The target is Activity-regulated cytoskeleton associated protein 1.

Target sequence: SGSGKPAYQIYMEFFQNKQDDHDPIDTFVIQKRALLAQLPSGRHDEETELDLLFGLLNIKYRKHISRHSVHTFKDLLEQGRIIEHNNQED

Starting nanobody, numbered sequentially along the chain: EVQLVESGGGLVQPGGSLRLSCAASGRTSSVLFFGWFRQAPGKGRELVASILSRNDEEYYPDSVEGRFTISRDNAKRMVYLQMNSLRAEDTAVYYCAALARSSGGRASLYWGQGTQVTVSS

The two are predicted to dock like this:
Amino acid sequence: SGSGKPAYQIYMEFFQNKQDDHDPIDTFVIQKRALLAQLPSGRHDEETELDLLFGLLNIKYRKHISRHSVHTFKDLLEQGRIIEHNNQED
Amino acid sequence: EVQLVESGGGLVQPGGSLRLSCAASGRTSSVLFFGWFRQAPGKGRELVASILSRNDEEYYPDSVEGRFTISRDNAKRMVYLQMNSLRAEDTAVYYCAALARSSGGRASLYWGQGTQVTVSS
């Protein structure tokens, strides 16, 4: 089952897949956060979790979102939604 | 695998309230999170509430924080979204979602069929 997996298996699963071209930011981020939540409580602070996730974002987000401008997952989602909205207007 | 069935959508006036329900069945003990997403016409699917199974941590975007509340009843295998102070921009199809592991250990995202919420005077 998913609960009780050793941490190294959680990390392997977390890093296995980058954000797909058609994967919206909201669905990608919540799935990755849910995987990290299986780690022991307090293993990573939010800044560290953002560091772990950021490189897995699809390039269309990473091109436009500075890691320095993001301090919470809420910040990341807000900026990602703006990018998605701008792309839909085109 | 997990099956999700939403109910409780409808027409409501601005400022009104509505409670959505999601009945979960199947391998619900393997769920990592439950969430509510919404999709307005011509827009992408947006997360509006989530609850993590391990620690019940809740997330809400700013657009709904303070107005929407996710909750769950594990005995009944139900997930709820209480929506208060509804606004026209809340009009959308609302989807229940769950990330759940199969017996092979792989996590997959499961979706309900959606329920329409329309906020109109």
């Amino acid at each position: 089952s998913g609960s009780g997996k050793p941490a190294y298996q959680i990390y392997m699963e977390f890093f296995q897949n980058k954000q797909d071209d058609h994967d919206p930011i909201d669905t990608f981020v919540i799935q990755k956060r849910a995987l990290l939540a299986q780690l022991p409580s307090g293993r990573h602070d939010e800044e560290t979790e953002l560091d772990l996730l950021f490189g897995l974002l699809n390039i269309k987000y990473r091109k436009h979102i500075s890691r320095h401008s993001v301090h919470t997952f809420k910040d990341l989602l807000e900026q990602g939604r703006i990018i998605e909205h701008n792309n839909q207007e085109d | 695998e997990v099956q999700l069935v939403e109910s409780g959508g409808g027409l409501v006036q601005p400022g009104g309230s509505l409670r959505l329900s999601c009945a979960a069945s199947g391998r619900t003990s393997s769920v990592l999170f439950f969430g509510w997403f919404r999709q307005a016409p011509g827009k992408g699917r947006e997360l509006v509430a989530s609850i993590l199974s391990r620690n019940d941590e809740e997330y809400y975007p700013d657009s709904v924080e303070g107005r929407f509340t996710i909750s769950r009843d594990n005995a009944k295998r139900m997930v709820y979204l209480q929506m208060n102070s509804l606004r026209a921009e809340d009009t959308a199809v609302y989807y229940c979602a769950a990330l759940a592991r199969s017996s092979g250990g792989r996590a997959s995202l499961y979706w309900g069929q959606g329920t329409q919420v329309t906020v109109s005077s």

Every structure and outcome here comes from computational prediction, not from measurement.

The binder's Arg101, in CDR3, forms a salt bridge with the target's Glu13 and a hydrogen bond to Gln38, but lies near the like-charged Lys5. Is R101K predicted to improve binding? No, it makes binding far worse, leaving no reliable pose, and the starting design remains the baseline. Lysine keeps the charge, so the loss of arginine's broad, flat end may be what matters.

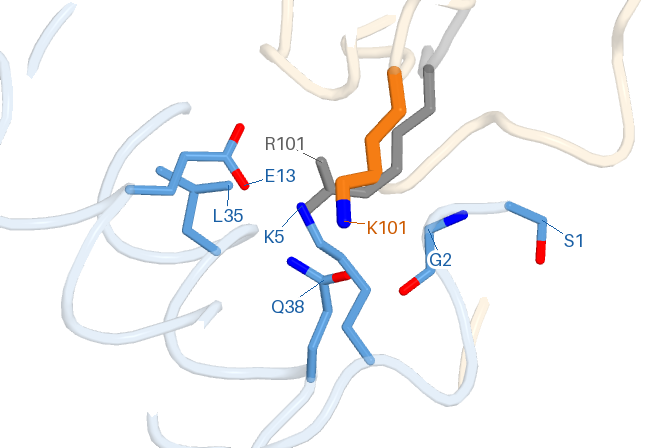
R101K overlaid on the baseline pose near the target's Lys5, Glu13 and Gln38, with the old side chain gray, the new one orange and target residues blue. Here and below, any dashes link polar atoms that lie close in one sampled model; a bond that most other predictions lack is treated as absent in the text.

What is the expected outcome of F33G, which removes a CDR1 ring resting on the target's Ile30, Gln31 and Ala34? Probably unchanged binding, and the baseline stays. Gly33 makes no lasting contact, but the binder's Phe37 now reaches Ile30 and its Leu99 reaches Ala34. These neighbors may make up for the missing ring.

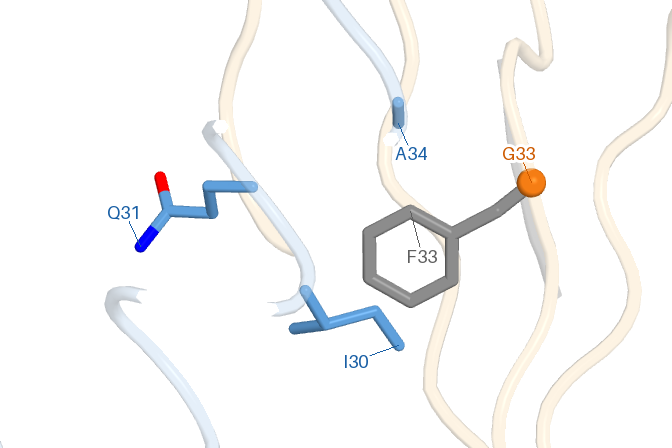
F33G beside the target's Ile30, Gln31 and Ala34.

How does R101W, replacing the arginine that bonds to the target's Glu13 and Gln38, stack up against the baseline? Ahead of it in predicted binding, so this design becomes the baseline. Trp101 lies against the target's Lys5, Glu13 and Leu35. The binder's Leu32 also gains Leu35, and its Arg106 takes up a salt bridge with Glu13. The broad, uncharged ring probably covers this partly greasy surface well while removing the repulsion from Lys5.

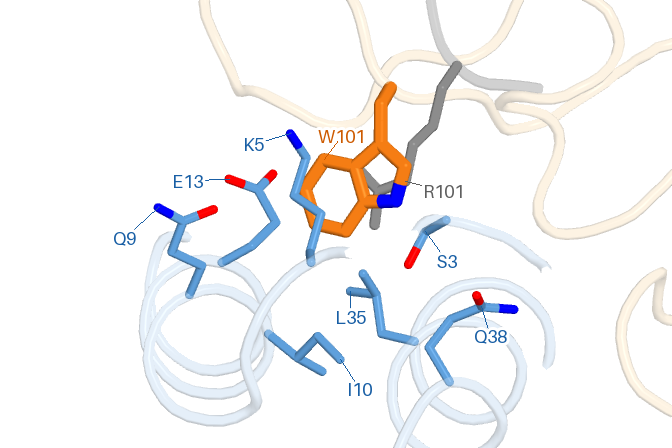
R101W among the target's Lys5, Ile10, Glu13, Leu35 and Gln38.

Arg106, in CDR3, now pairs with the target's Glu13 and leans on both Glu13 and Gln16. Were the binder to carry R106T, how would it fare? Likely far worse than the baseline, so the change is dropped. No convincing complex emerges. Threonine is short and neutral, and presumably supplies neither the reach nor the charge that served Glu13.

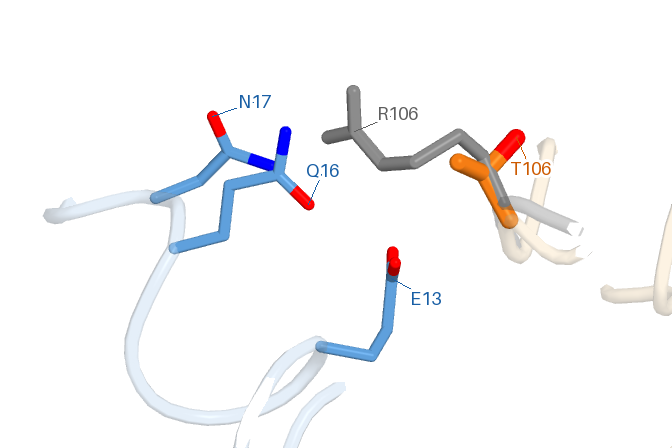
R106T near the target's Glu13, Gln16 and Asn17.

Does L32N, at a CDR1 leucine nestled against the target's Ala34, Leu35 and Gln38, improve predicted binding? No, it makes it much worse and is discarded. The binder finds no dependable placement. Asparagine is close to leucine in size, which suggests that the trouble is a polar amide on a largely hydrophobic patch of helix.

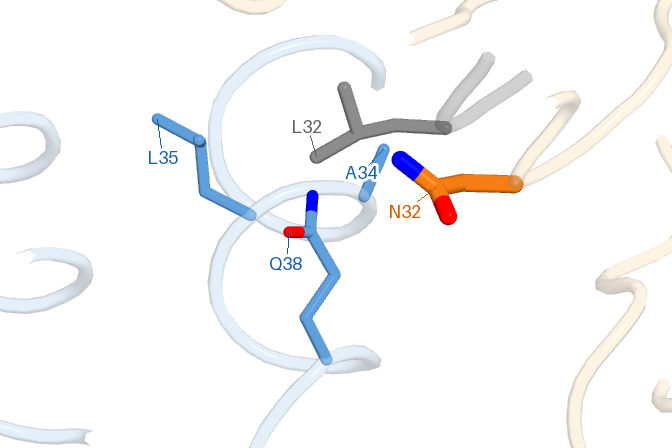
L32N beside the target's Ala34, Leu35 and Gln38.

The binder's Ala107, in CDR3, touches the target's Glu13 and hydrogen-bonds to it through the backbone. What is the expected outcome of A107Y? Probably greatly diminished binding, with no trustworthy pose, and alanine stays. Where the loop runs this close to the target, a tyrosine ring may simply not fit.

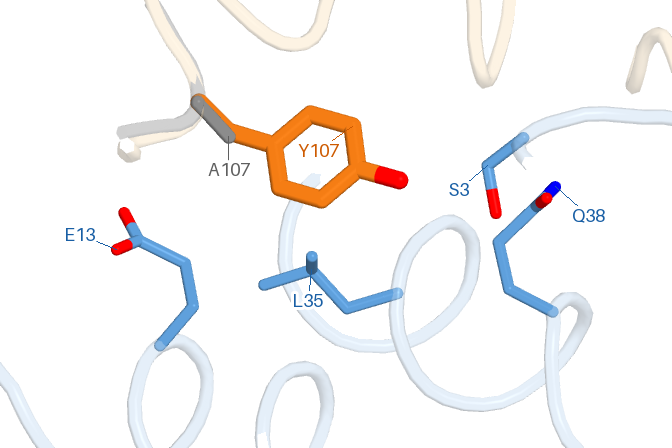
A107Y overlaid on the baseline pose near the target's Ser3, Glu13, Leu35 and Gln38.

How does R106Y compare with the baseline, whose arginine contacts the target's Gln16 and forms a salt bridge with Glu13? Far behind it in the prediction, and it is set aside. The complex has no settled arrangement. Both a small and a large neutral residue have now lost here, which points to a need for arginine's charge or its long, flexible reach.

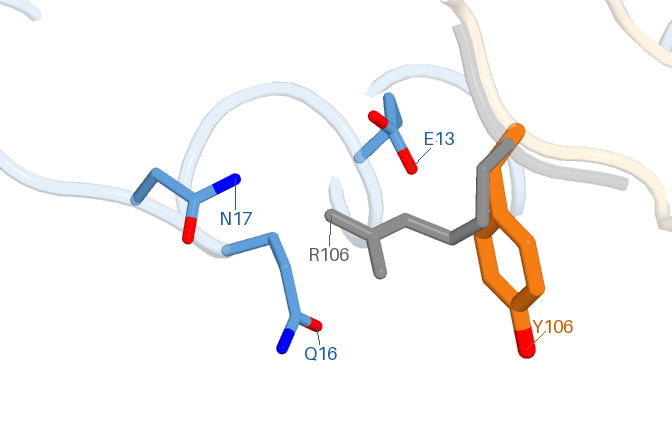
R106Y overlaid on the baseline pose near the target's Glu13, Gln16 and Asn17.

Ser50, in the binder's CDR2, sits against the target's Ile30. With S50I, how would the binder fare? Likely worse than the baseline, so serine is kept. Ile50 still touches Ile30, and the binder's Tyr59 joins it, but the salt bridge from the binder's Glu57 to the target's Arg33 disappears. The added bulk may shift CDR2, despite the apparent match between two hydrophobic side chains.

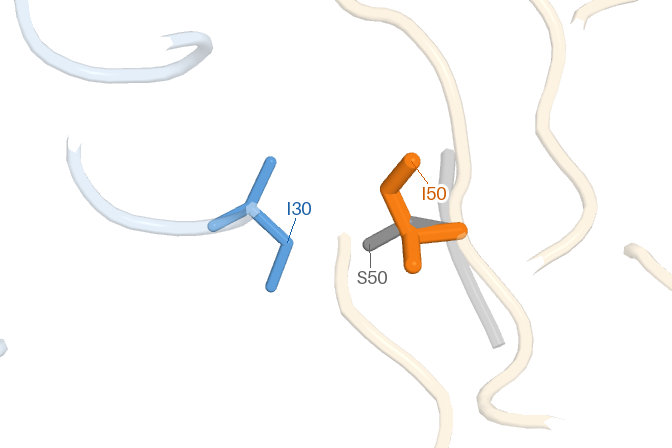
S50I next to the target's Ile30.

Is S50L, at that same serine facing the target's Ile30, predicted to improve binding? No, it makes binding far worse, and the baseline holds. This time no credible pose is found. Taken with the isoleucine result, this suggests that the space beside Ile30 suits only a small side chain.

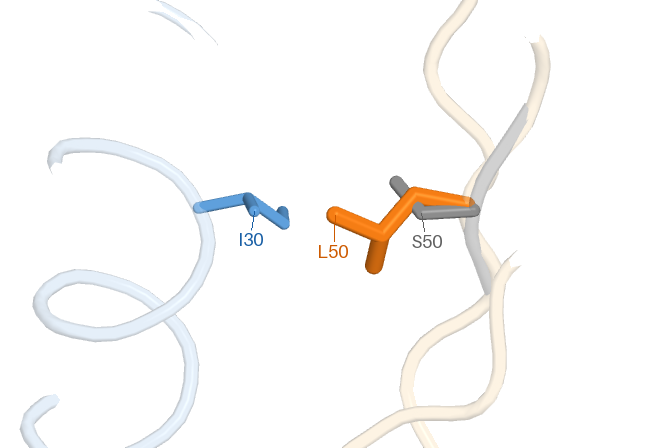
S50L overlaid on the baseline pose next to the target's Ile30.

What is the expected outcome of L32D, at the leucine that contacts the target's Ala34, Leu35 and Gln38? Probably much weaker binding, and the change is not kept. The binder has no reliable position on the target. Aspartate likely forfeits hydrophobic packing as asparagine does, with the further cost of burying a charge.

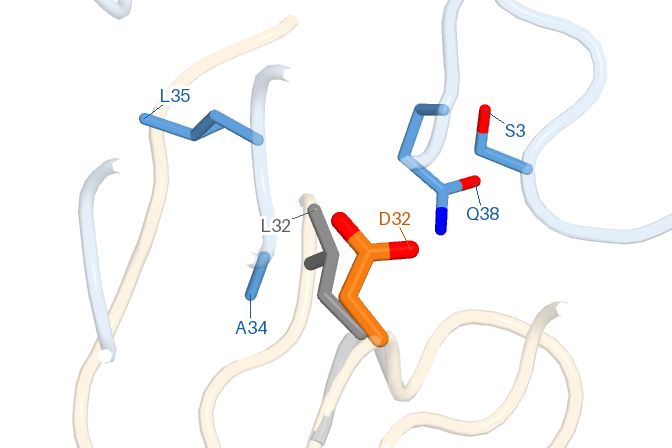
L32D overlaid on the baseline pose near the target's Ala34, Leu35 and Gln38.

How does A107T stack up against the baseline, whose alanine touches the target's Glu13 and bonds to it through the backbone? Ahead of it in predicted binding, and it is carried forward alongside R101W. Thr107 keeps those contacts and adds a side-chain hydrogen bond to Glu13, while the binder's Tyr59 settles against the target's Lys74. Threonine seems compact enough to fit where tyrosine did not, and its hydroxyl is a natural partner for a carboxylate.

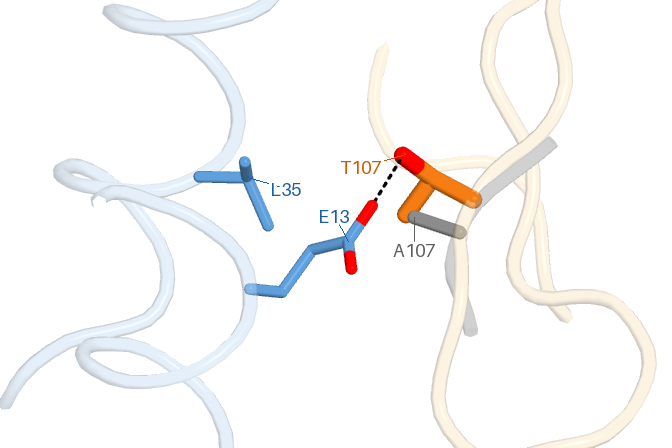
A107T beside the target's Glu13 and Leu35.

The binder's Leu32 and Phe33 together cover the target's Ile30, Gln31, Ala34, Leu35 and Gln38, and Leu99 in CDR3 also meets Gln31. Were it to carry L32D+F33S+L99R, how would it fare? Likely far worse than the baseline, with no dependable pose, and none of the changes is kept. L32D was very damaging alone and could account for this, so little can be concluded about the other two.

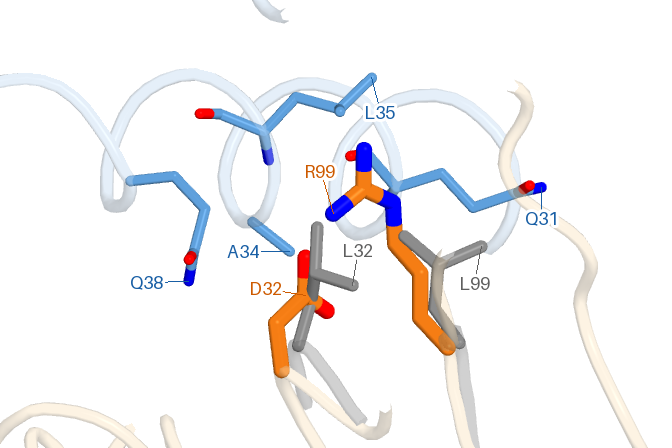
L99R and L32D overlaid on the baseline pose near the target's Gln31, Ala34, Leu35 and Gln38.

Does L32F, which puts a ring where leucine meets the target's Ala34, Leu35 and Gln38, improve predicted binding? No, it makes it far worse, and leucine stays. Phe32 touches the same residues, and the binder even gains contacts from Leu52 to the target's Ala37 and from Trp101 to Ile10 and Gln38. However, the binder's Phe33, Leu47 and Ser50 lose their packing on the target's Gln31, Asp26 and Ile30, respectively. The larger ring may tilt the binder off that end of the helix, so shape appears to matter here along with hydrophobicity.

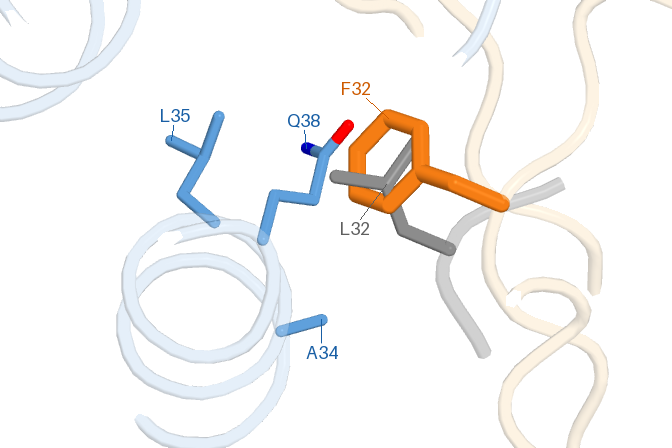
L32F against the target's Ala34, Leu35 and Gln38.

What is the expected outcome of L52I, at a CDR2 leucine resting on the target's Ala34? Probably unchanged binding, so the baseline stands. Ile52 spreads across the target's Ile30, Arg33 and Ala34. Meanwhile, the binder's Leu47 loses its backbone hydrogen bond to the target's Asp26, Tyr59 leaves Lys74, and Leu109 leaves Gln31. The gains and losses may cancel.

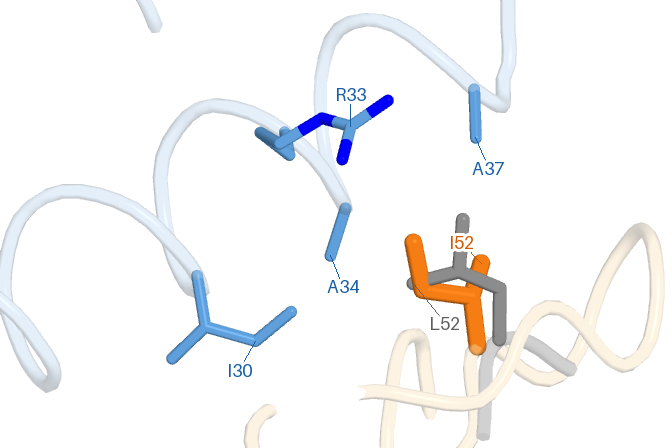
L52I near the target's Ile30, Arg33, Ala34 and Ala37.

How does L109M, at a CDR3 leucine touching the target's Gln31, measure up to the baseline? Roughly level in the prediction, and it is not adopted at this step. Met109 keeps the Gln31 contact, though the binder's Leu47 loses its backbone bond to the target's Asp26 and Tyr59 comes off Lys74. Either hydrophobic side chain seems adequate here.

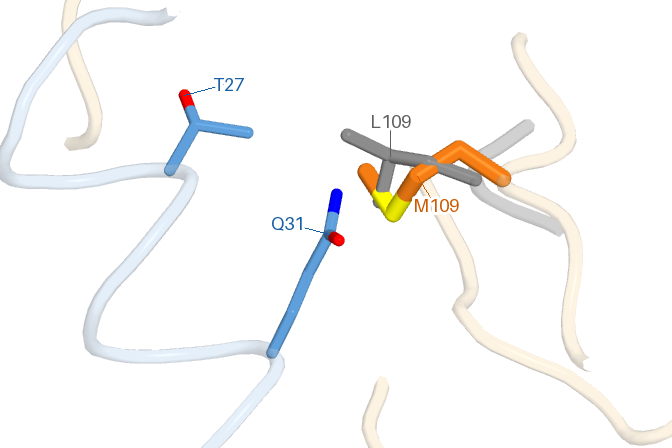
L109M near the target's Thr27 and Gln31.

In CDR2, Glu57 forms a salt bridge with the target's Arg33 and Tyr59 lies on Lys74 and Leu77, while Gly105 in CDR3 only grazes Glu13. How would a binder carrying E57L+Y59N+G105F fare? Likely worse than the baseline, which is retained. Leu57 and Asn59 hold no stable contacts, and Phe105 merely brushes the target's Gln9 and Glu13. The binder also loses the links from Leu47 to the target's Asp26 by hydrogen bond, Glu65 to Lys74 and Leu109 to Gln31. Giving up a charge pair and aromatic packing for so little is a plausible cause, but no single change can be blamed.

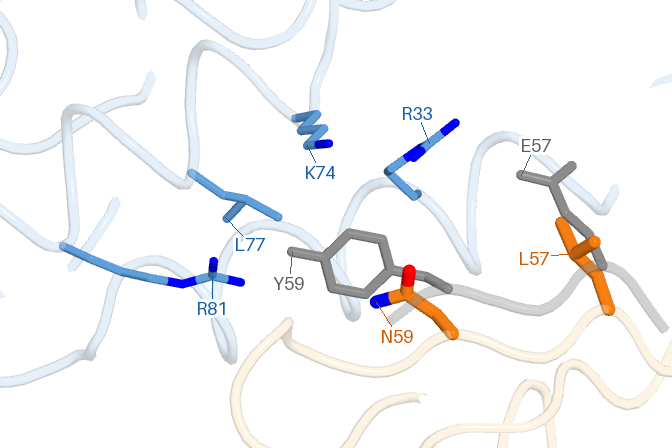
Y59N and E57L near the target's Arg33, Lys74, Leu77 and Arg81.

Is T107P predicted to improve binding, given that this threonine hydrogen-bonds to the target's Glu13 through both backbone and side chain? No, it makes binding far worse, with no convincing pose, and threonine stays. Proline has neither a backbone NH nor a hydroxyl to offer Glu13, and its rigid ring may also distort the loop.

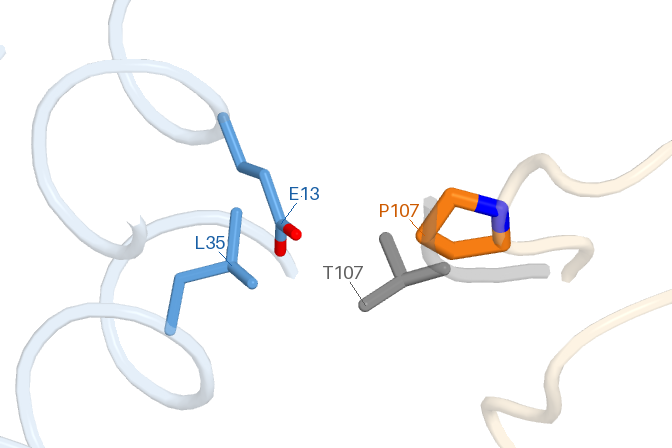
T107P beside the target's Glu13 and Leu35.

The binder's Leu52 touches the target's Ala34, and its Leu109 touches Gln31. Arg54, in CDR2, lies on the target's Gln38 and hydrogen-bonds to the backbone of Ala37, Gln38 and Leu39. What is the expected outcome of L52I+R54A+L109M? Probably improved binding, and all three changes are kept. Ile52 covers the target's Ile30, Arg33 and Ala34, Ala54 rests on Ala37, and Met109 only skims Gln31. The binder's Tyr59 trades the target's Lys74 for packing and a hydrogen bond with Asp26, and Trp101 reaches Ile10. The Leu47 backbone bond to the target's Asp26 and the Asp62 salt bridge to Lys74 are lost. Shortening residue 54 may let CDR2 sit closer to the helix. L52I and L109M were each neutral alone, but R54A was never tried by itself, so the gain may depend on the combination.

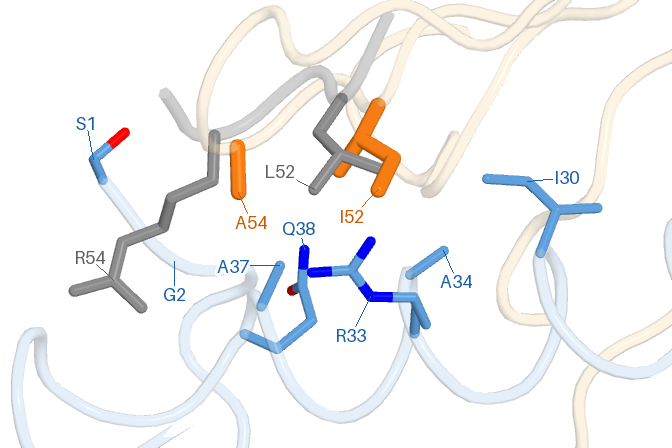
R54A and L52I near the target's Ile30, Arg33, Ala34, Ala37 and Gln38.

The best design overall carries L52I+R54A+R101W+A107T+L109M. It has a confidently modelled interface and is predicted to bind far better than the starting nanobody.

Final sequence: EVQLVESGGGLVQPGGSLRLSCAASGRTSSVLFFGWFRQAPGKGRELVASIISANDEEYYPDSVEGRFTISRDNAKRMVYLQMNSLRAEDTAVYYCAALAWSSGGRTSMYWGQGTQVTVSS

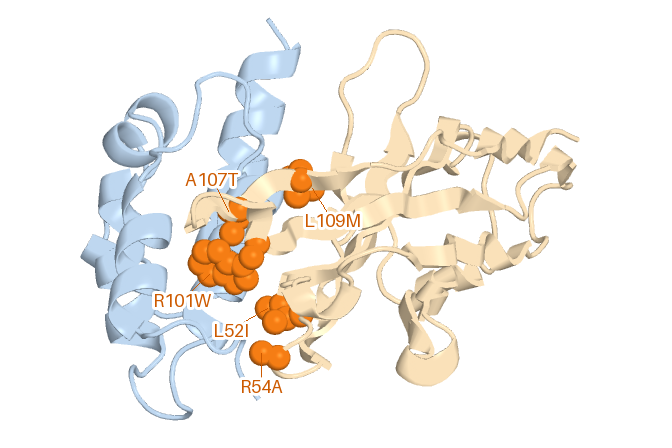
The whole final complex, with the target pale blue, the binder pale orange and side chains that differ from the start as orange spheres.

So what does this target want from a binder? Around its Glu13, the predictions favor a closely fitted CDR3. That means tryptophan at binder position 101 to cover the target's Lys5, Ile10 and Leu35, arginine at 106 for the salt bridge, and threonine at 107 for backbone and side-chain hydrogen bonds. They disfavor lysine at 101, threonine or tyrosine at 106, and tyrosine or proline at 107.

Along the target helix from Ile30 to Gln38, they favor hydrophobic contact of the right size. Binder position 32 does best as leucine, with polar, charged and aromatic replacements all costly, and position 50 does better as serine than as leucine or isoleucine. Ile52 and Ala54 are favored as part of a set with Met109, while positions 33 and 109 tolerated the changes tried singly. The binder's Glu57, paired with the target's Arg33, and its Tyr59, against Asp26, Leu77 and Arg81, look worth keeping, though they were only changed as part of a group.